The starting design was a nanobody of 115 residues, set against a reactive intermediate/imine deaminase from an unclassified betaproteobacterium. It lay across a helix of the target and the loop leading into it. The structures and binding outcomes described here all came from computation, with nothing measured at the bench.

Target sequence: MIPVDPHTGERLHGTLTSEAHVIFGNLKLLLEAAGSSLDRLVQVHALIYDSIEYDVLNRVYRQYVANGPPARTVWSAQIEAGFKVQLDVIAAA

Starting nanobody sequence: QVQLVESGGGLVQAGGSLRLSCAASGFTISTDRVYWYRQAPGKEREWVAAIDASGDYTEYADSVKGRFTISRDNAKNTVYLQMNSLKPEDTAVYYCYVQSNGAYWGQGTQVTVSA

Predicted structure:
């Protein structure tokens, strides 16, 4: 998932912090609509545009994923459209 | 019905100030992170500032840092953007955005900064 408006697909670029908050807000809405929640995450794959921002990712991440954290892998790579962060997740139903 | 309404835009000379408001109705924004975005003609929408539910954590785009201040008054269900030392480059439509029980935008308020 990249930081977009879930209704229009409009790109919401910003800092890694801003983008991560948008992604987690969208994930929360998506999971709740499917009868799940952020508390039911099993696996998280995170892409960040630069590994120097690993601690920035973690600061946002722990605001949303506090108890019983999922398995997580973090890579650094060039992301679509120049986004700074991308999250792909698996959650239990 | 959930609604966000921006106000406070206008025409101002460079170096001037404006205060934008984003008033929420149909829900209480006190538990929500709130963002300001802006969009200049022919450009993509650009993030400007964000504020956490408590008001204790704020973040700004580099282009506005030190000139703009985001704040909130949860009793009035309103978020503010104080814009000082305005530049012609700040000319845009300014939008507030919230992720609550859905993703919601305001209609936008025009800010025009003349040389």

Residues are numbered sequentially along each chain, not by an antibody convention. The binder's framework met the target's loop: Y37 and W105 lay against L12, W105 hydrogen bonded to D5, R45 formed a salt bridge with E10, and W47 covered G14, T15 and S18. The helix was met by CDR1 at H21 and V22, by CDR2 at T17, and by CDR3 at V22, G25 and N26. Each new design was compared with its parent, the best design up to that point.

The first design carried Y35L/A103K. Binder Y35, in CDR1, had rested on target V22, and A103, in CDR3, on target P6. The predicted change in binding was a large decrease. The variant could not be placed on the target with confidence, so the contacts offered no explanation, and neither change could be blamed alone.

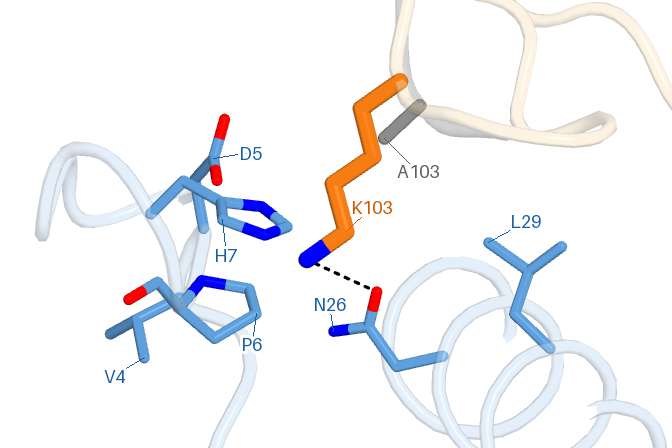
A103K is shown near target D5, P6 and H7, with the old side chain in gray, the new one in orange and target residues in blue. Dashes in these pictures mark polar contacts in a single prediction; the description keeps to bonds found in a majority of the models.

Y35H/A103T changed the same two residues, again starting from their contacts with target V22 and P6. Relative to the parent, the computed outcome was a gain, and both changes were carried forward. H35 lay against target S18, while T103 kept P6 and added a hydrogen bond to D5. Binder R33 also gained a hydrogen bond to target H21. Modestly sized polar side chains may have suited these sites, although their contributions could not be separated.

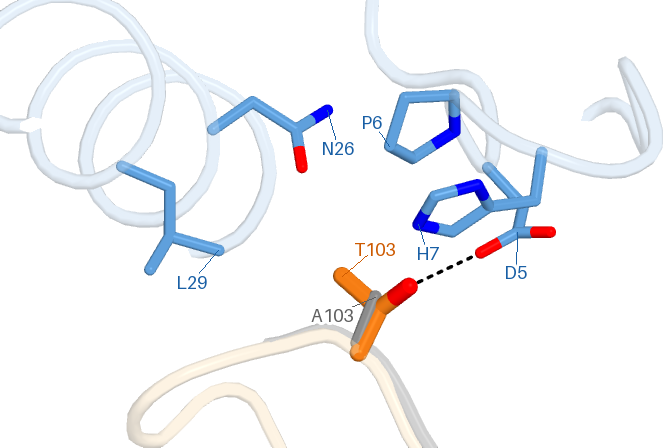
A103T is shown with target D5, P6, H7, N26 and L29.

R33Y/H35L altered CDR1, where R33 had leaned on and hydrogen bonded to target H21, and H35 had touched S18. This variant was predicted to bind less avidly than the parent. Y33 spanned target T17 and H21, and L35 still met S18. Binder Y57 gained contact with T17 as E59 lost it, and Q99 added a hydrogen bond to the G25 backbone, while T103 lost its bond to D5. These exchanges did not reveal which change was costly.

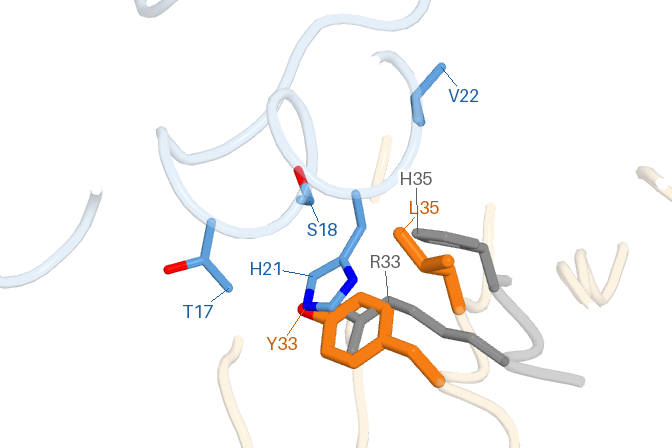
R33Y/H35L is shown against target T17, S18, H21 and V22.

R33K/G102N replaced the arginine bonded to target H21 and a CDR3 glycine that only grazed target L29. Predicted binding fell sharply, and no reliable arrangement of the complex emerged. Lysine keeps the charge of arginine but lacks its flat guanidinium group, and replacing glycine restricts a loop's backbone. Either could have mattered.

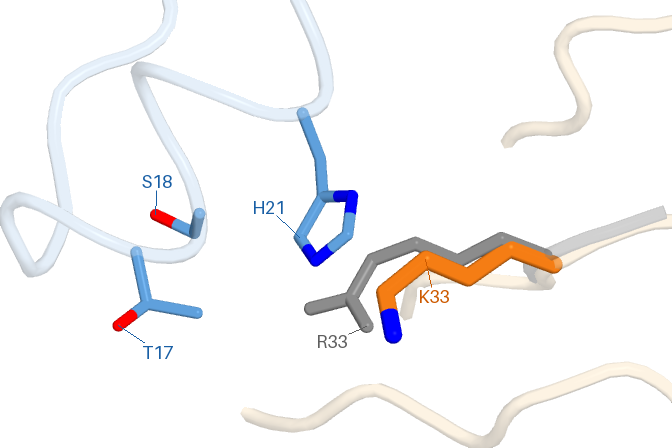
R33K is shown beside target T17, S18 and H21.

Q99R changed a CDR3 residue that had nestled against target V22 and G25, with hydrogen bonds to the V22 backbone and to N26. The modelled result was a heavy loss against the parent, again without a trustworthy placement. Glutamine's amide can both donate and accept hydrogen bonds, whereas arginine is a longer, charged donor, and it probably could not fit so close to the helix.

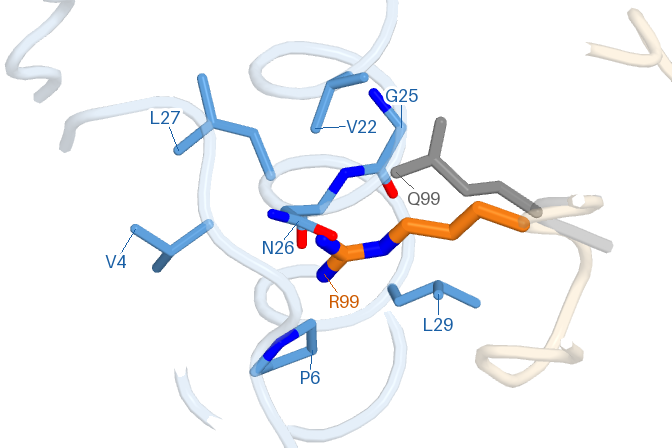
Q99R, laid onto the parent's pose, is shown with target V22, G25, N26 and their neighbors.

In Y57F/Y97R, the CDR2 tyrosine had only brushed target T17, and the CDR3 tyrosine had lain on target L12. The variant was expected to bind far less tightly than the parent. F57 made no consistent contact, and R97 still reached L12, but binder Q99 lost its packing on V22 and T103 its hydrogen bond to D5. A charge beside the nonpolar L12 was a plausible cause, though it was not tested alone.

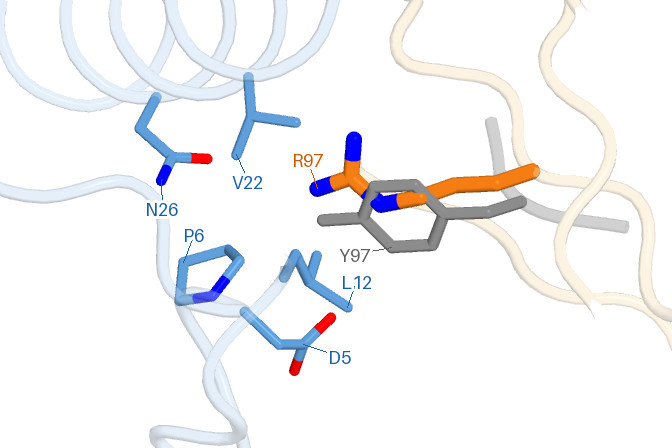
Y97R is shown with target L12 and nearby D5, P6, V22 and N26.

T103S removed a methyl group from the threonine that touched target P6 and hydrogen bonded to D5. Predicted binding was essentially unchanged, and the parent was retained. S103 stayed on P6 without the bond to D5, which suggested that this bond contributed little.

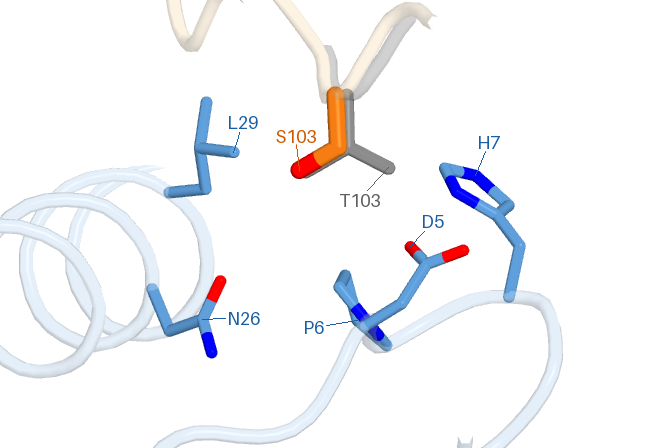
T103S is shown near target D5, P6 and H7.

R33Y/H35Y put tyrosines in place of the CDR1 residues that met target H21 and S18. Compared with the parent, the computed outcome was a large loss. The model settled on no dependable binding position. Two bulky rings might have crowded each other against the helix, but there were no contacts to confirm this.

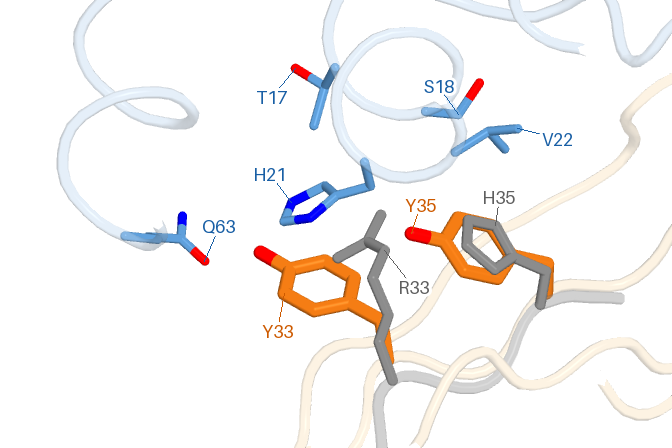
R33Y/H35Y is shown with target T17, S18, H21, V22 and Q63.

R33Y was then made alone, replacing the arginine that lay on and bonded to target H21. This variant was predicted to bind more avidly and became the parent. Y33 covered both T17 and H21, its ring perhaps offering a broad surface that outweighed the lost hydrogen bond. Binder Y57 took over the T17 contact from E59, and T103 gained H7 while giving up its bond to D5.

This result also clarified the two earlier designs containing R33Y. Each differed from this one only at binder position 35, so in this setting leucine was less favorable than histidine, and tyrosine much less so.

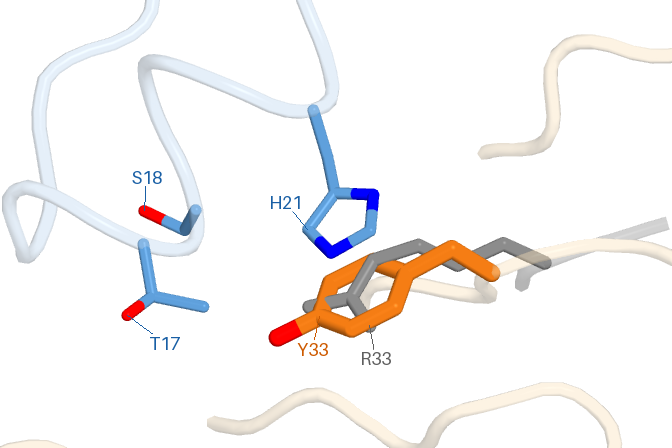
R33Y is shown against target T17, S18 and H21.

N101L changed a CDR3 asparagine that had only fleeting contact with target L29. The predicted effect on binding was a decrease. L101 found no lasting partner on the target. It may have left a greasy side chain exposed or altered the loop's shape, but the contacts did not settle the matter.

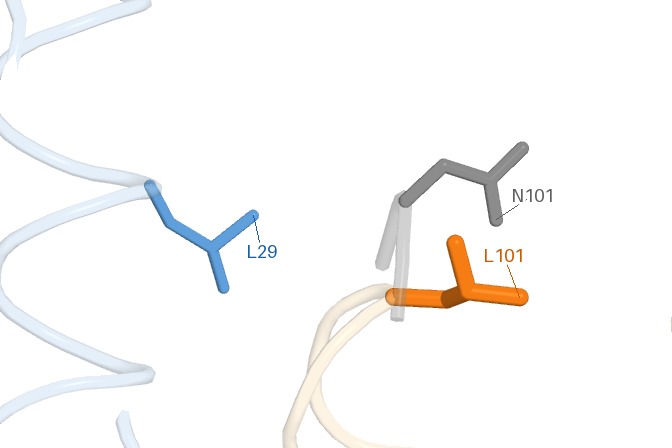
N101L is shown with target L29.

Y33F/S100K/T103V changed the tyrosine on target T17 and H21, a CDR3 serine that skimmed K28 and L29, and the threonine on P6 and H7. The modelled outcome was a loss relative to the parent. F33 kept only H21, with binder E59 returning to T17. V103 preserved both threonine contacts, and K100 merely grazed L29. The missing hydroxyl at position 33, or a positive charge near target K28, could have been responsible.

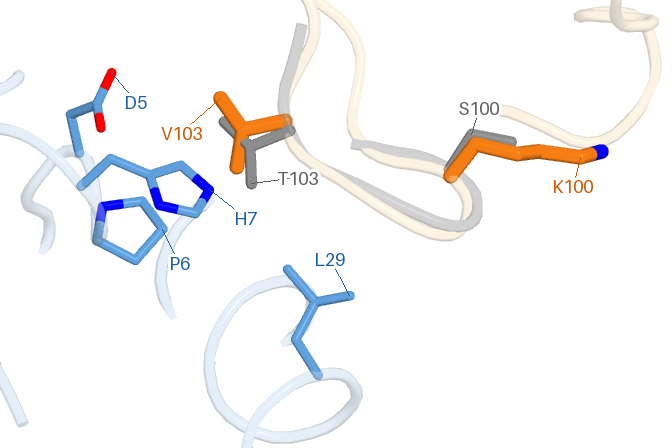
T103V and S100K are shown with target D5, P6, H7 and L29.

Y33V/Y57I/E59Y changed the tyrosine on target T17 and H21, the second tyrosine on T17, and the CDR2 glutamate hydrogen bonded to T15. The variant was expected to bind much more weakly than the parent. V33 retained only H21, and I57 had no stable contact. Y59 left T15, instead touching T17 and hydrogen bonding to target Q63. Binder W47 also lost G14, and T103 lost H7. The new bond apparently could not offset these scattered losses.

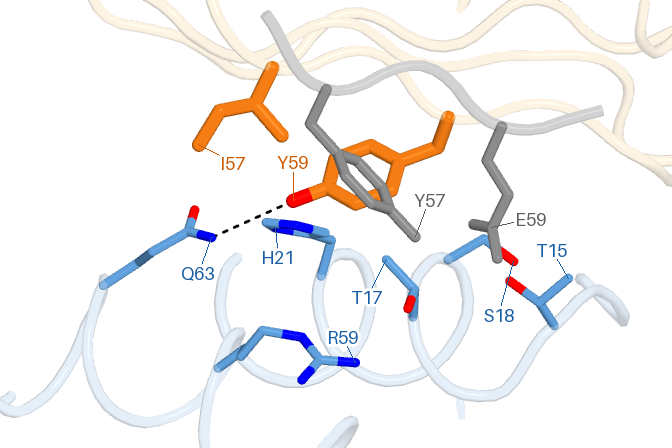
E59Y and Y57I are shown with target T15, T17, S18, H21, R59 and Q63.

Y57S/Q99N/S100F replaced the tyrosine on target T17, the glutamine bonded to V22 and N26, and the serine at the fringe of K28 and L29. Predicted binding increased, and all three changes passed to the next parent. N99 kept both hydrogen bonds and the G25 contact despite its shorter reach. F100 settled against target K28 and Y64, and a backbone hydrogen bond linked it to K28. S57 had no regular partner, E59 regained T17, and T103 lost P6. The phenylalanine's new packing on an aromatic ring and a lysine's aliphatic stem was an attractive explanation, but no variant isolated it.

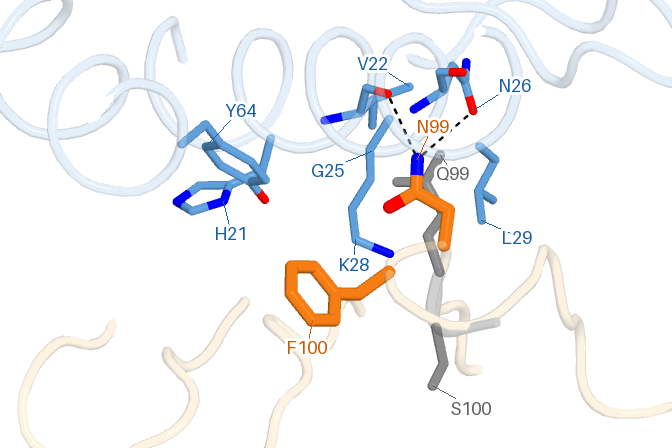
Q99N and S100F are shown with target V22, G25, N26, K28, Y64 and their neighbors.

S57H/Y97F changed the serine, which had no consistent contact, and the tyrosine lying on target L12. Against the parent, the computed outcome was a gain, and both changes were kept. H57 lightly touched target T17 and R59, F97 remained on L12, and binder T103 recovered P6. A wholly nonpolar ring may have suited the leucine better, although the small shifts in contact did not assign the gain to either change.

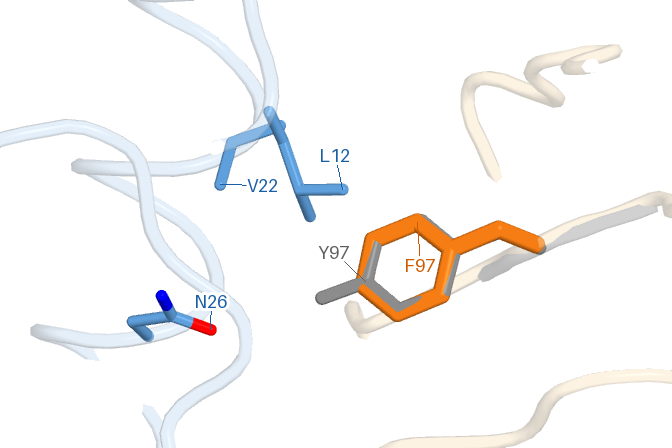
Y97F is shown with target L12, V22 and N26.

H35Y/F100S restored two starting residues, removing the histidine on target S18 and the phenylalanine on K28 and Y64. This variant was predicted to bind far less avidly than the parent. Y35 reached H21 and V22 and hydrogen bonded to the V22 backbone. S100 kept the backbone bond to K28 but lost the packing. Both changes were suspect, since tyrosine at 35 had already fared poorly beside Y33, and serine could not cover the surface that phenylalanine had.

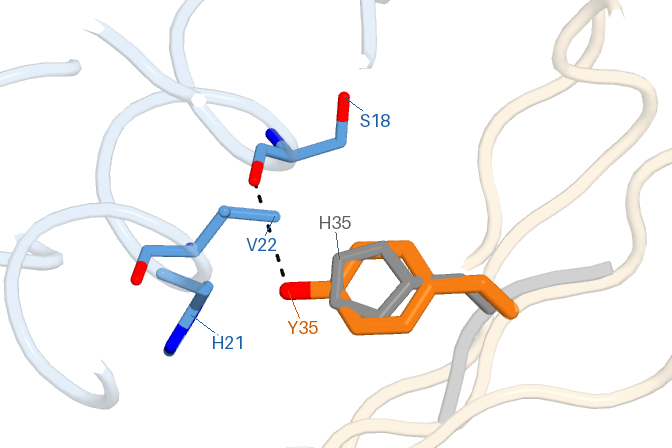
H35Y is shown against target S18, H21 and V22.

N99L replaced the asparagine that touched target G25 and bonded to the V22 backbone and N26. The predicted change in binding was a steep decrease. L99 lay against P6, V22 and G25 but made neither hydrogen bond, and binder F100 lost its backbone bond to K28. Because leucine is close to asparagine in size, the loss pointed to a need for the amide's polar groups.

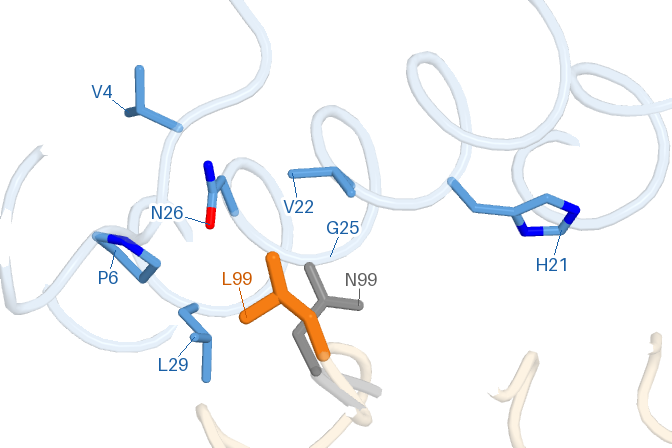
N99L is shown with target P6, V22, G25, N26 and their neighbors.

Y33W/H35R/F100L changed the tyrosine that by now spanned target T17, S18 and H21, the histidine on S18, and the phenylalanine on K28 and Y64. The modelled outcome was a large loss against the parent, with no credible placement of the binder. Larger CDR1 side chains may have crowded the helix, but the three effects could not be distinguished.

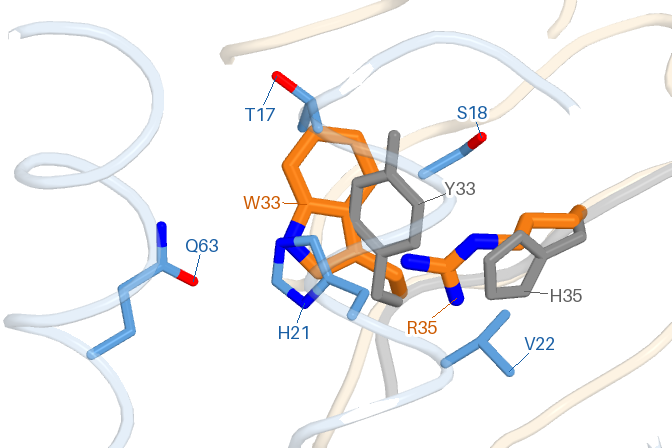
H35R and Y33W, laid onto the parent's pose, are shown with target T17, S18, H21, V22 and Q63.

The best design overall was therefore the one produced by S57H/Y97F. It differed from the start by R33Y/Y35H/Y57H/Y97F/Q99N/S100F/A103T, had a confidently modelled interface, and was predicted to bind far better.

Final nanobody sequence: QVQLVESGGGLVQAGGSLRLSCAASGFTISTDYVHWYRQAPGKEREWVAAIDASGDHTEYADSVKGRFTISRDNAKNTVYLQMNSLKPEDTAVYYCFVNFNGTYWGQGTQVTVSA

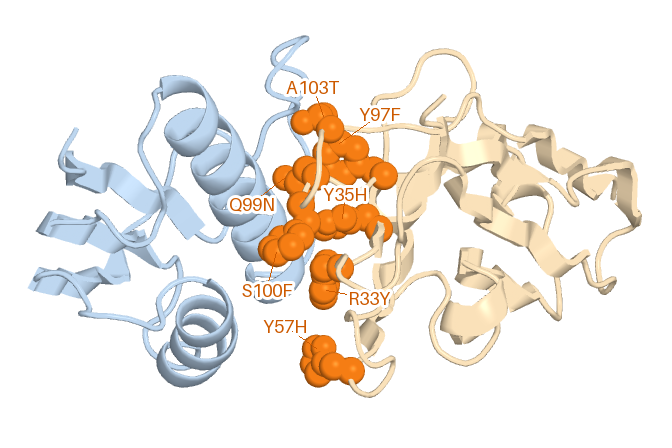
The final complex is shown with the target in pale blue, the binder in pale orange and the side chains that differ from the start as orange spheres.

Along the target's helix, the predictions favored tyrosine at binder position 33, covering T17, S18 and H21, with histidine at 35 beside S18. They favored a neutral amide at 99, asparagine or glutamine, to bond with the V22 backbone and N26. Phenylalanine at 100, reaching K28 and Y64, belonged to the best designs, though it was never tested alone. Toward the target's loop, the favored designs had an aromatic ring at binder position 97 on L12, a small residue such as threonine or serine at 103 near P6, and E59 bonded to T15. Framework residues Y37, R45, W47 and W105 also carried the interface but were never varied, while position 57 stayed at its margin.

The predictions argued against leucine or arginine at 99, leucine at 101, and leucine or tyrosine at 35 alongside Y33. Every design that introduced a lysine or arginine also scored below its parent, although most carried other changes. Overall, the models favored aromatic packing around a precisely placed amide, and a new hydrogen bond elsewhere was no guarantee of a gain.